Our target is the beta subunit of integration host factor, a bacterial protein that binds and bends DNA.

Its sequence is: MTRSDLINRLCQLHPEMDHQLIEGAVSIFFLEIVSTLQRDDRVELRGLGSFCLRKREKRMARNPKTGEPVPVEEKWIPFFKAGKKLRVAINQKSPS

We start from a three-helix minibinder of 88 residues: SNVFPEMTKAMTRLIKRLDGDEGGESEEKVEKSAKKLLDSILDPLFDALVDFVKEAKKNSKSSSGSDDDDELINRKAQAFLLKMMLDN

A model of the two together, with the target as the first chain:
């Protein structure tokens, strides 16, 4: 599913809403998430979950053959934690 | 932080911009419309995310319902949302 697919579905679900309004609102929704993450801040999305950047710390590991320290580079990675409502809905089995 | 207040502010400005000078609407009415607009995005997004992750779980080779399912859910939901955030 793409952003365009979401916009088209919203237009179908809400024919009383202007297309420009729906398109703008979807853009605002995702832009605010991106902007918050760019500030290294936690994003709380009630009903969905949370987004943050996780730092994988730079550290010294040891080469097991030589015992020599080997640097492991610091890296920032996005992390999403699904909220309870979302996890329950995903784990709910369909009727057989 | 909860981003919904900032989203609501931005959507309020969008509504005012698209309505133009036809105003007379109170700030409360426009803000209420902005909150409805935000809610109208969340419902189908939630459903689409559920469907995507369920499908992704079926297509992964693992059939076990282990505690690691939460980690799989997090990774698949993350992939879905990141794709939408980077999509223009």
């Amino acid at each position: 599913m793409t952003r365009s697919d979401l916009i088209n579905r919203l237009c179908q679900l809400h024919p009383e809403m202007d297309h420009q309004l729906i398109e703008g609102a979807v853009s605002i929704f995702f832009l605010e998430i991106v902007s918050t993450l760019q500030r290294d801040d936690r994003v709380e999305l009630r009903g969905l979950g949370s987004f943050c950047l996780r730092k994988r710390e730079k550290r010294m590991a040891r080469n097991p053959k030589t015992g020599e320290p080997v640097p492991v580079e610091e890296k920032w990675i996005p992390f999403f934690k699904a909220g309870k409502k979302l996890r329950v809905a995903i784990n709910q089995k369909s009727p057989s | 932080s909860n981003v919904f207040p900032e989203m609501t502010k931005a959507m309020t400005r969008l509504i005012k911009r698209l309505d133009g000078d036809e105003g007379g609407e109170s700030e409360e009415k426009v803000e209420k419309s902005a909150k409805k607009l935000l809610d109208s995005i969340l419902d189908p997004l939630f459903d689409a995310l559920v469907d995507f992750v369920k499908e992704a779980k079926k297509n992964s080779k693992s059939s076990s319902g282990s505690d690691d399912d939460d980690e799989l859910i997090n990774r698949k939901a993350q992939a879905f949302l990141l794709k939408m955030m980077l999509d223009n």

The site spans the target's N-terminal helices, the neighbouring strands and its C-terminal helix. The binder's first helix lies along target Leu21 and Ile28, its second runs past Phe29 towards Ile90, and its third reaches Phe51 and Phe80. Every structure and effect I describe comes from computer prediction, not from measurement. Each trial adds mutations to the best design so far, which I call the parent.

We begin with glutamate in place of Leu42 and phenylalanine in place of Leu49, a pair predicted to be very harmful. Glu42 forms a salt bridge with target Arg46 but gives up the leucine's contact with target Phe29. Phe49 keeps target Leu86 and adds Leu48. A charge beside that aromatic ring may be costly, though the larger Phe49 could contribute.

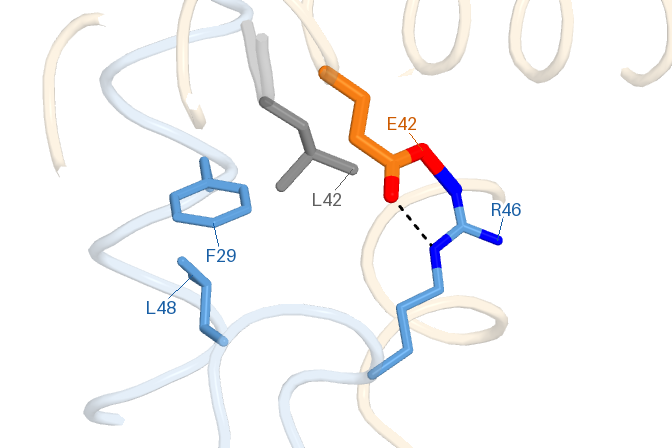
Glutamate in place of Leu42 near target Phe29, Arg46 and Leu48, with the old side chain gray, the new one orange and target residues blue. Dashes in these pictures mark polar contacts in a single prediction; the text counts only contacts that most of the models share.

Arginine in place of Glu6, with alanine in place of Ile41, is predicted to be harmful. Arg6 pairs with target Glu32 and hydrogen-bonds to Thr36, although it sits near the like-charged Arg39. Ile41 rests against target Ala25, Val26 and Phe29, whereas alanine only grazes Leu6 and Leu10. I suspect that lost hydrophobic bulk.

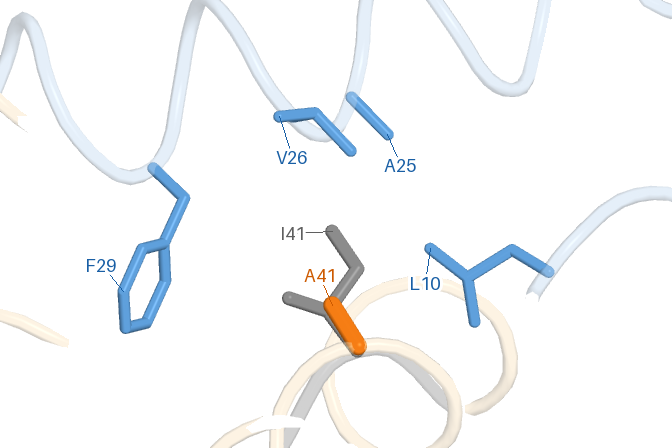
Alanine in place of Ile41, with target Leu10, Ala25, Val26 and Phe29.

Next come tyrosine in place of Val50 and isoleucine in place of Asn74, and the predicted effect is harmful. Tyr50 keeps target Ala89 but loses Ile90. Isoleucine cannot make the asparagine's hydrogen bond to the backbone of target Ala82, and it leaves Phe80 and Lys81 too. Either loss could matter.

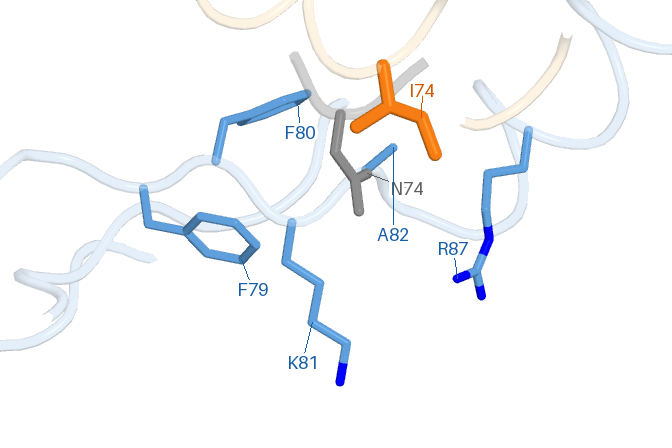
Isoleucine in place of Asn74, with target Phe79, Phe80, Lys81, Ala82 and Arg87.

Glutamate in place of Phe4, together with arginine in place of Glu6, is predicted to be helpful. Phe4 lies against target Leu45 and Arg46; glutamate lets go of the leucine and forms a salt bridge with the arginine. Arg6 pairs with target Glu32, where the old glutamate brought like charges together. Elsewhere, binder Asp70 gains a bridge to target Arg87. Better charge matching is a possible explanation, and both mutations enter the parent.

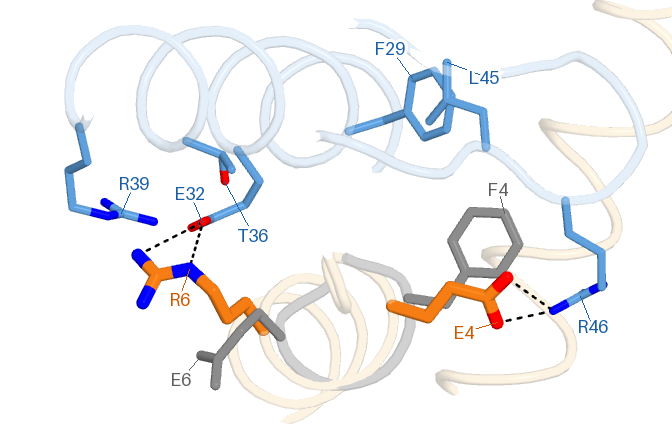
Glutamate in place of Phe4 and arginine in place of Glu6, with target Phe29, Glu32, Thr36, Arg39, Leu45 and Arg46.

With arginine in place of Leu37 and valine in place of Asp70, the prediction is harmful. Leu37 covers target Met17, Leu21 and Ala25, a nonpolar patch of which arginine retains only Met17. Val70 touches target Arg87 but cannot pair with its charge, and binder Glu4 loses its salt bridge as well.

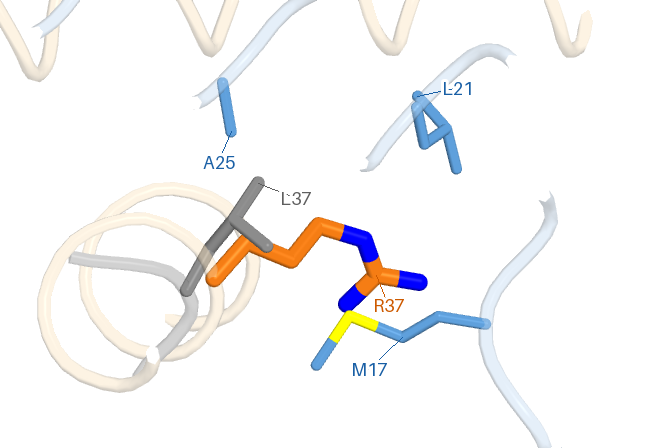
Arginine in place of Leu37, with target Met17, Leu21 and Ala25.

Threonine in place of Val50 and asparagine in place of Asp70 are predicted to be harmless, but with no gain we keep the parent. Threonine has much the same shape as valine and still meets target Ala89 and Ile90. Asn70 trades the salt bridge with target Arg87 for a hydrogen bond, so the charge appears dispensable.

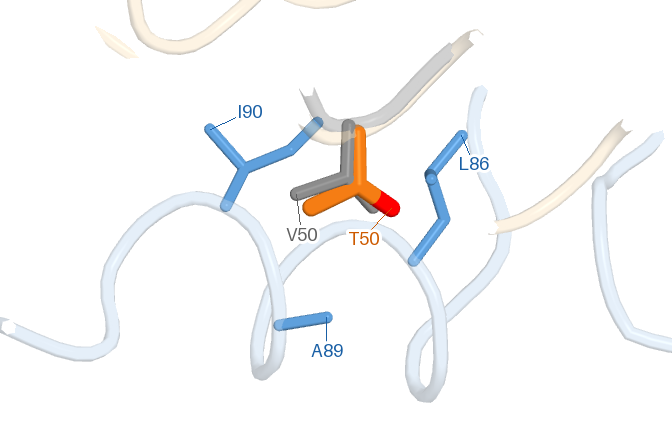
Threonine in place of Val50, with target Leu86, Ala89 and Ile90.

Now take glycine in place of Ala10 and aspartate in place of Ala48. They are predicted to be harmless, and the parent stays. Glycine nearly loses touch with target Ile28, while Asp48 keeps target Met1 and adds a salt bridge to Arg9. The effects may cancel, or both may be small.

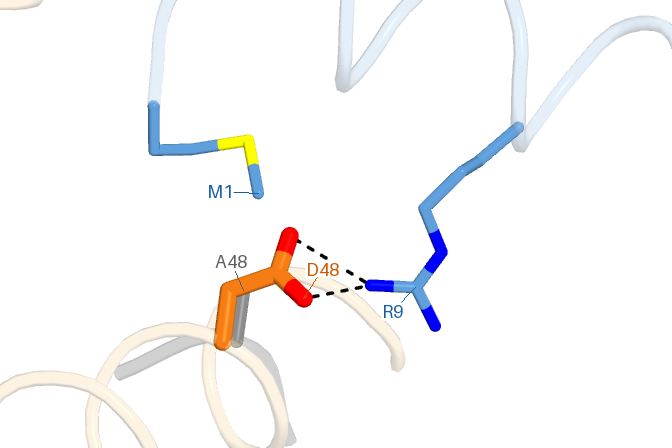
Aspartate in place of Ala48, with target Met1 and Arg9.

Glutamine in place of Leu38, with tyrosine in place of Leu81, is predicted to be severely harmful. The polar Gln38 has no lasting partner, where leucine touched target Phe29. Tyr81 still meets target Phe51 and Phe80, but binder Gln78 and Leu82 both lose Phe51, perhaps because the ring crowds them.

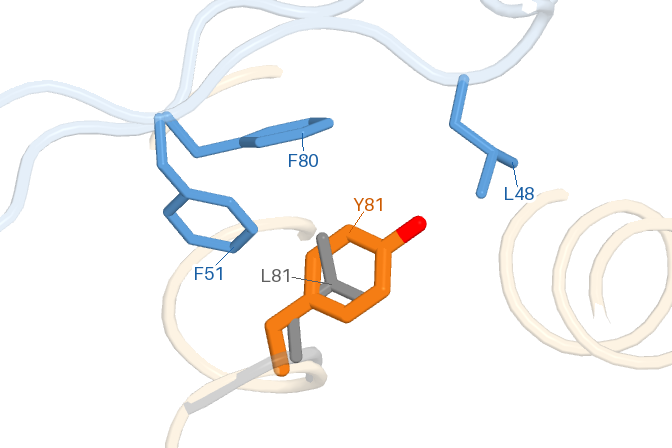
Tyrosine in place of Leu81, with target Leu48, Phe51 and Phe80.

For leucine in place of Glu4 and glutamine in place of Arg6, the prediction is harmless, leaving the parent as it is. Leu4 still leans on target Arg46, and Gln6 just brushes target Glu32. Both salt bridges vanish at no clear cost, so they are unlikely to explain the earlier gain by themselves. Removing the original phenylalanine or glutamate may count for more.

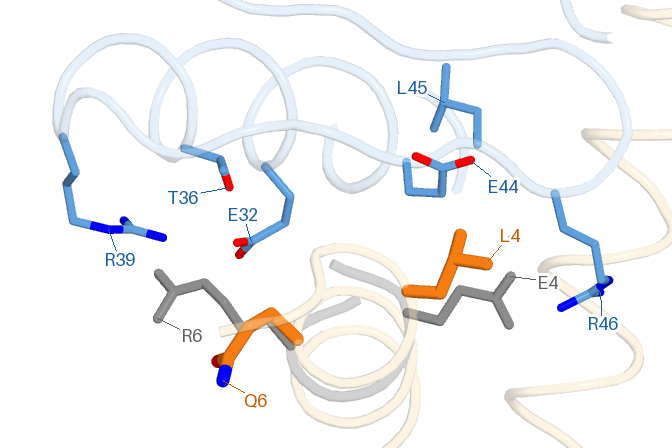
Leucine in place of Glu4 and glutamine in place of Arg6, with target Glu32, Thr36, Arg39, Glu44, Leu45 and Arg46.

Valine in place of Leu49 and histidine in place of Gln78 are predicted to be harmless, and neither is kept. Val49 holds target Leu86 and adds Leu48. His78 stays against target Phe51 and Phe80, but drops Phe79 and the glutamine's hydrogen bonds to the target backbone at Pro78 and Phe80. Those bonds seem optional.

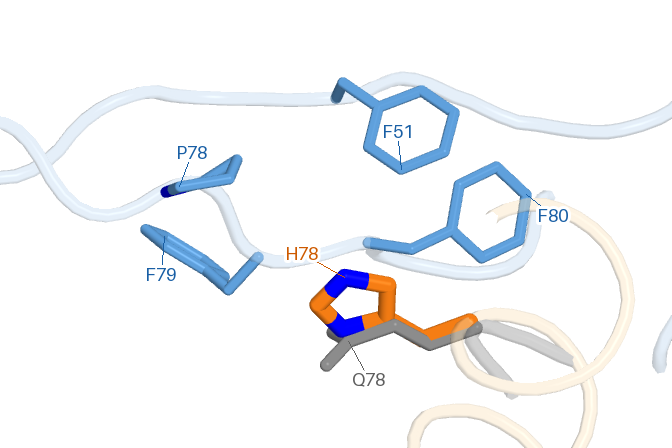
Histidine in place of Gln78, with target Phe51, Pro78, Phe79 and Phe80.

Then we have glutamine in place of Met11 and leucine in place of Phe46, predicted to be strongly harmful. Gln11 hydrogen-bonds to the backbone of target Ala25 but loses Phe29. The ring of Phe46 spans target Gly47, Leu48, Lys85, Leu86 and Ala89, and leucine misses Gly47 and Ala89. A polar group in a greasy spot, an underfilled pocket, or both could be responsible.

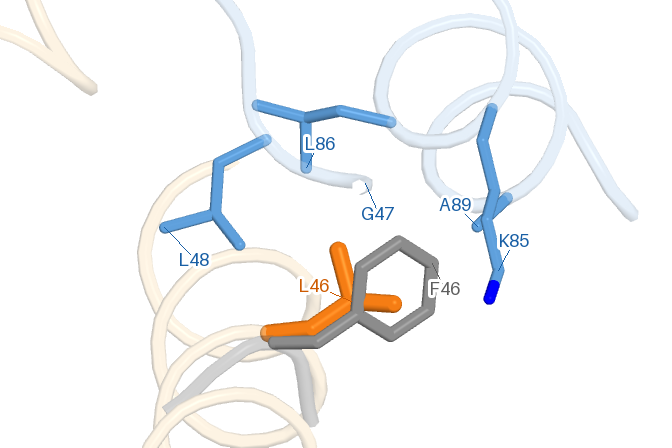
Leucine in place of Phe46, with target Gly47, Leu48, Lys85, Leu86 and Ala89.

Leucine in place of Gln78, alongside methionine in place of Leu81, is predicted to be harmless, so the parent stands. Leu78 exchanges the backbone hydrogen bonds for nonpolar contact along target Pro78, Phe79 and Phe80. Met81 loses target Phe80 but keeps Phe51; a flexible side chain close to leucine in size seems acceptable here.

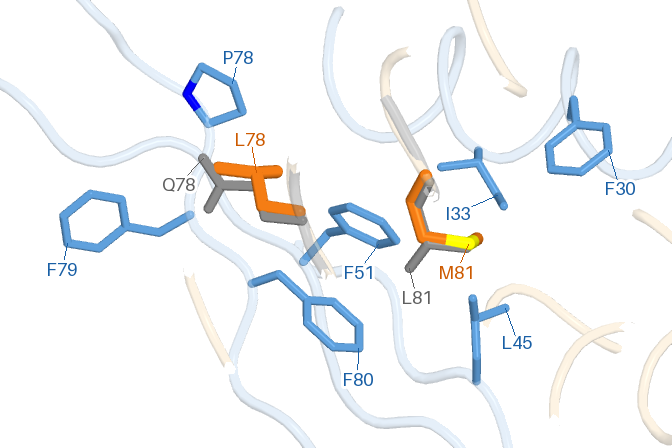
Leucine in place of Gln78 and methionine in place of Leu81, with target residues including Phe51, Pro78, Phe79 and Phe80.

Putting leucine in place of Ile41 and arginine in place of Leu49 is predicted to be very harmful. Leu41 keeps target Val26 and Phe29, exchanging Ala25 for Leu6 and Leu10. Arg49 leaves target Leu86 for Leu48, bringing a charge into hydrophobic surroundings. That looks the likelier problem, although the altered branching at position 41 may also matter.

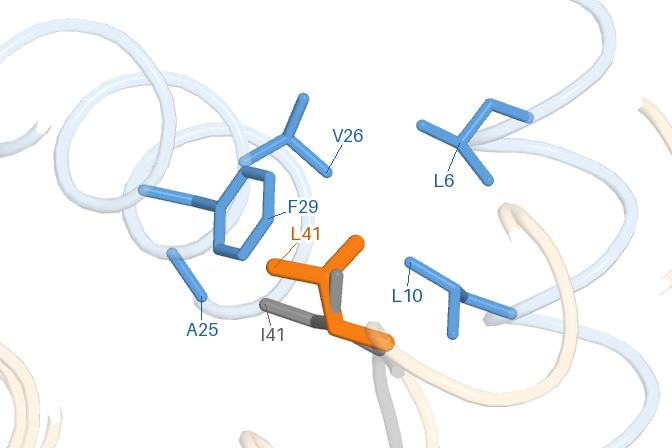
Leucine in place of Ile41, with target Leu6, Leu10, Ala25, Val26 and Phe29.

Lysine in place of Arg6 and isoleucine in place of Asn74 are together predicted to be highly harmful. Lys6 loses the bridge to target Glu32 yet remains near the positive Arg39. Ile74 again forfeits the hydrogen bond to target Ala82 and hardly touches Phe80. Two setbacks now share this isoleucine, which suggests the asparagine matters, though neither isolates it.

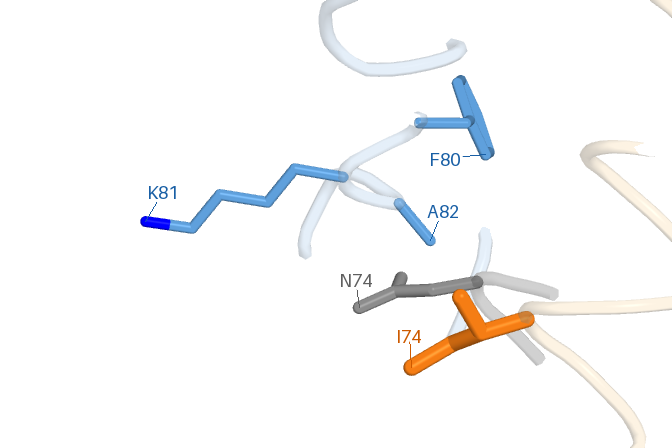
Isoleucine in place of Asn74, with target Phe80, Lys81 and Ala82.

What about valine in place of Leu81 and alanine in place of Leu82? The predicted effect is very harmful. Val81 keeps target Phe51 but loses Phe80, and Ala82 makes no steady contact where leucine reached target Phe51 and Pro78. Shortening both neighbours probably leaves this aromatic surface poorly covered.

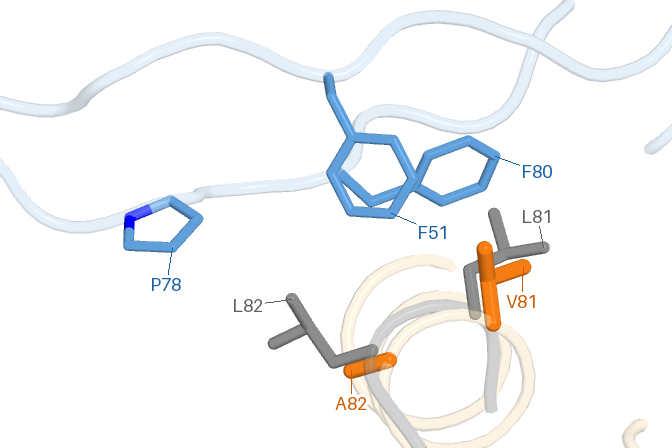
Valine in place of Leu81 and alanine in place of Leu82, with target Phe51, Pro78 and Phe80.

Valine in place of Pro44, with alanine in place of Met85, is predicted to be helpful. Val44 keeps target Leu6, exchanging Leu10 and Leu13 for Arg9. Ala85 retains target Phe30 and a backbone hydrogen bond to Arg3, but gives up Ile33, Val34 and Phe51. These contacts do not explain the gain. Removing proline restores a backbone NH and may let the second helix settle better, but that is conjecture. Both mutations join the parent.

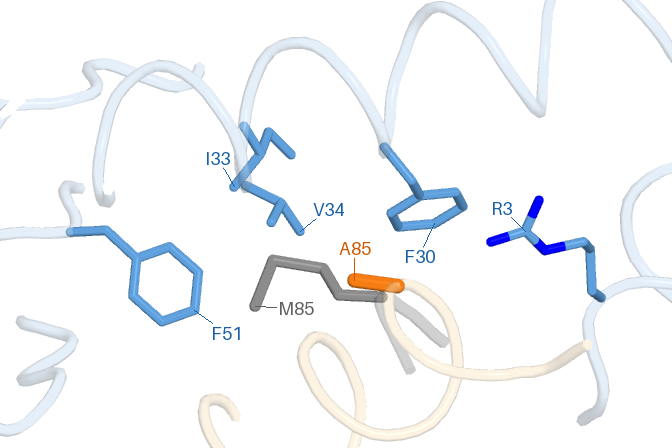
Alanine in place of Met85, with target Arg3, Phe30, Ile33, Val34 and Phe51.

Phenylalanine in place of Leu18 and isoleucine in place of Val50 are predicted to be harmless, and the parent is unchanged. Phe18 adds target Asp18 to the existing contacts with Gln20 and Leu21. Ile50 keeps target Ala89 but loses Ile90. Extra bulk brings no evident benefit.

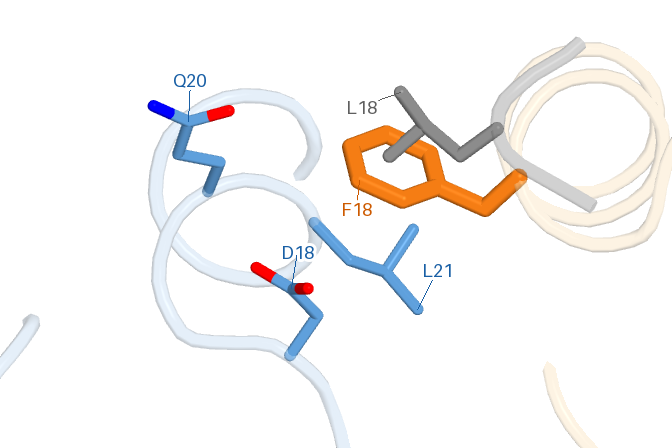
Phenylalanine in place of Leu18, with target Asp18, Gln20 and Leu21.

With phenylalanine in place of Met11 and glutamate in place of Asp70, the prediction is harmless, and neither is adopted. Phe11 stays on target Ala25 and Ile28 while losing Phe29, so that particular contact appears expendable. The longer Glu70 rests against target Arg87, which the aspartate only skims in this parent.

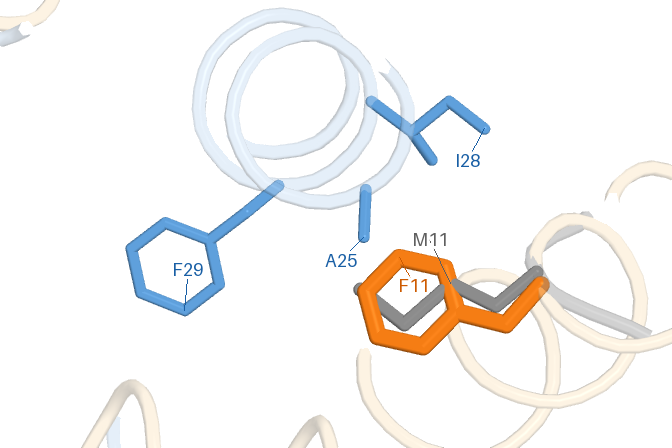
Phenylalanine in place of Met11, with target Ala25, Ile28 and Phe29.

Phenylalanine in place of Leu18, this time with serine in place of Asp43, is predicted to be harmless, and we keep the parent. The ring again adds target Asp18. Neither aspartate nor serine at binder position 43 has a steady partner, which fits the lack of change.

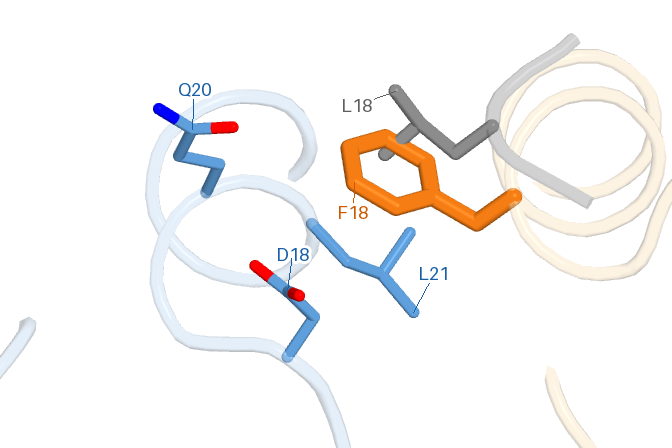
Phenylalanine in place of Leu18, beside target Asp18, Gln20 and Leu21.

The best design overall thus has glutamate in place of Phe4, arginine in place of Glu6, valine in place of Pro44 and alanine in place of Met85. It is predicted to improve on the start, and its interface is modelled with confidence.

Its sequence is: SNVEPRMTKAMTRLIKRLDGDEGGESEEKVEKSAKKLLDSILDVLFDALVDFVKEAKKNSKSSSGSDDDDELINRKAQAFLLKMALDN

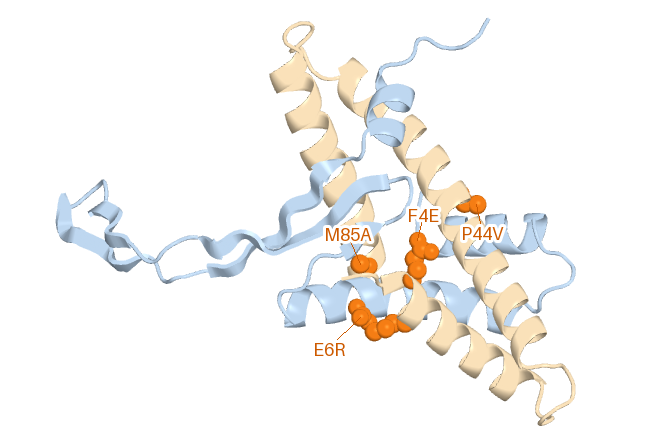
The final complex, with the target pale blue, the binder pale orange and the side chains that differ from the start as orange spheres.

So what does this target want? Since mutations came in pairs, each assignment is an inference, but the predictions favor well-fitted hydrophobic coverage. That means binder Leu37, Leu38, Ile41 and Leu42 over the target surface around Leu21, Ala25 and Phe29, with a large nonpolar side chain at position 11. They favor the ring of Phe46 and a modest aliphatic residue at position 49 against target Leu48 and Leu86, and leucine-sized side chains at positions 81 and 82 against target Phe51. Among polar contacts, binder Asn74 bonding to the backbone of target Ala82 looks most worth keeping.

The predictions also favor valine at binder position 44 combined with alanine at 85, and they leave some freedom at positions 4, 6, 18, 70 and 78. They weigh against putting charged or polar groups into the hydrophobic core, shrinking its main side chains, or introducing tyrosine at position 50 or 81. Above all, they give no support to trading core packing for an extra salt bridge.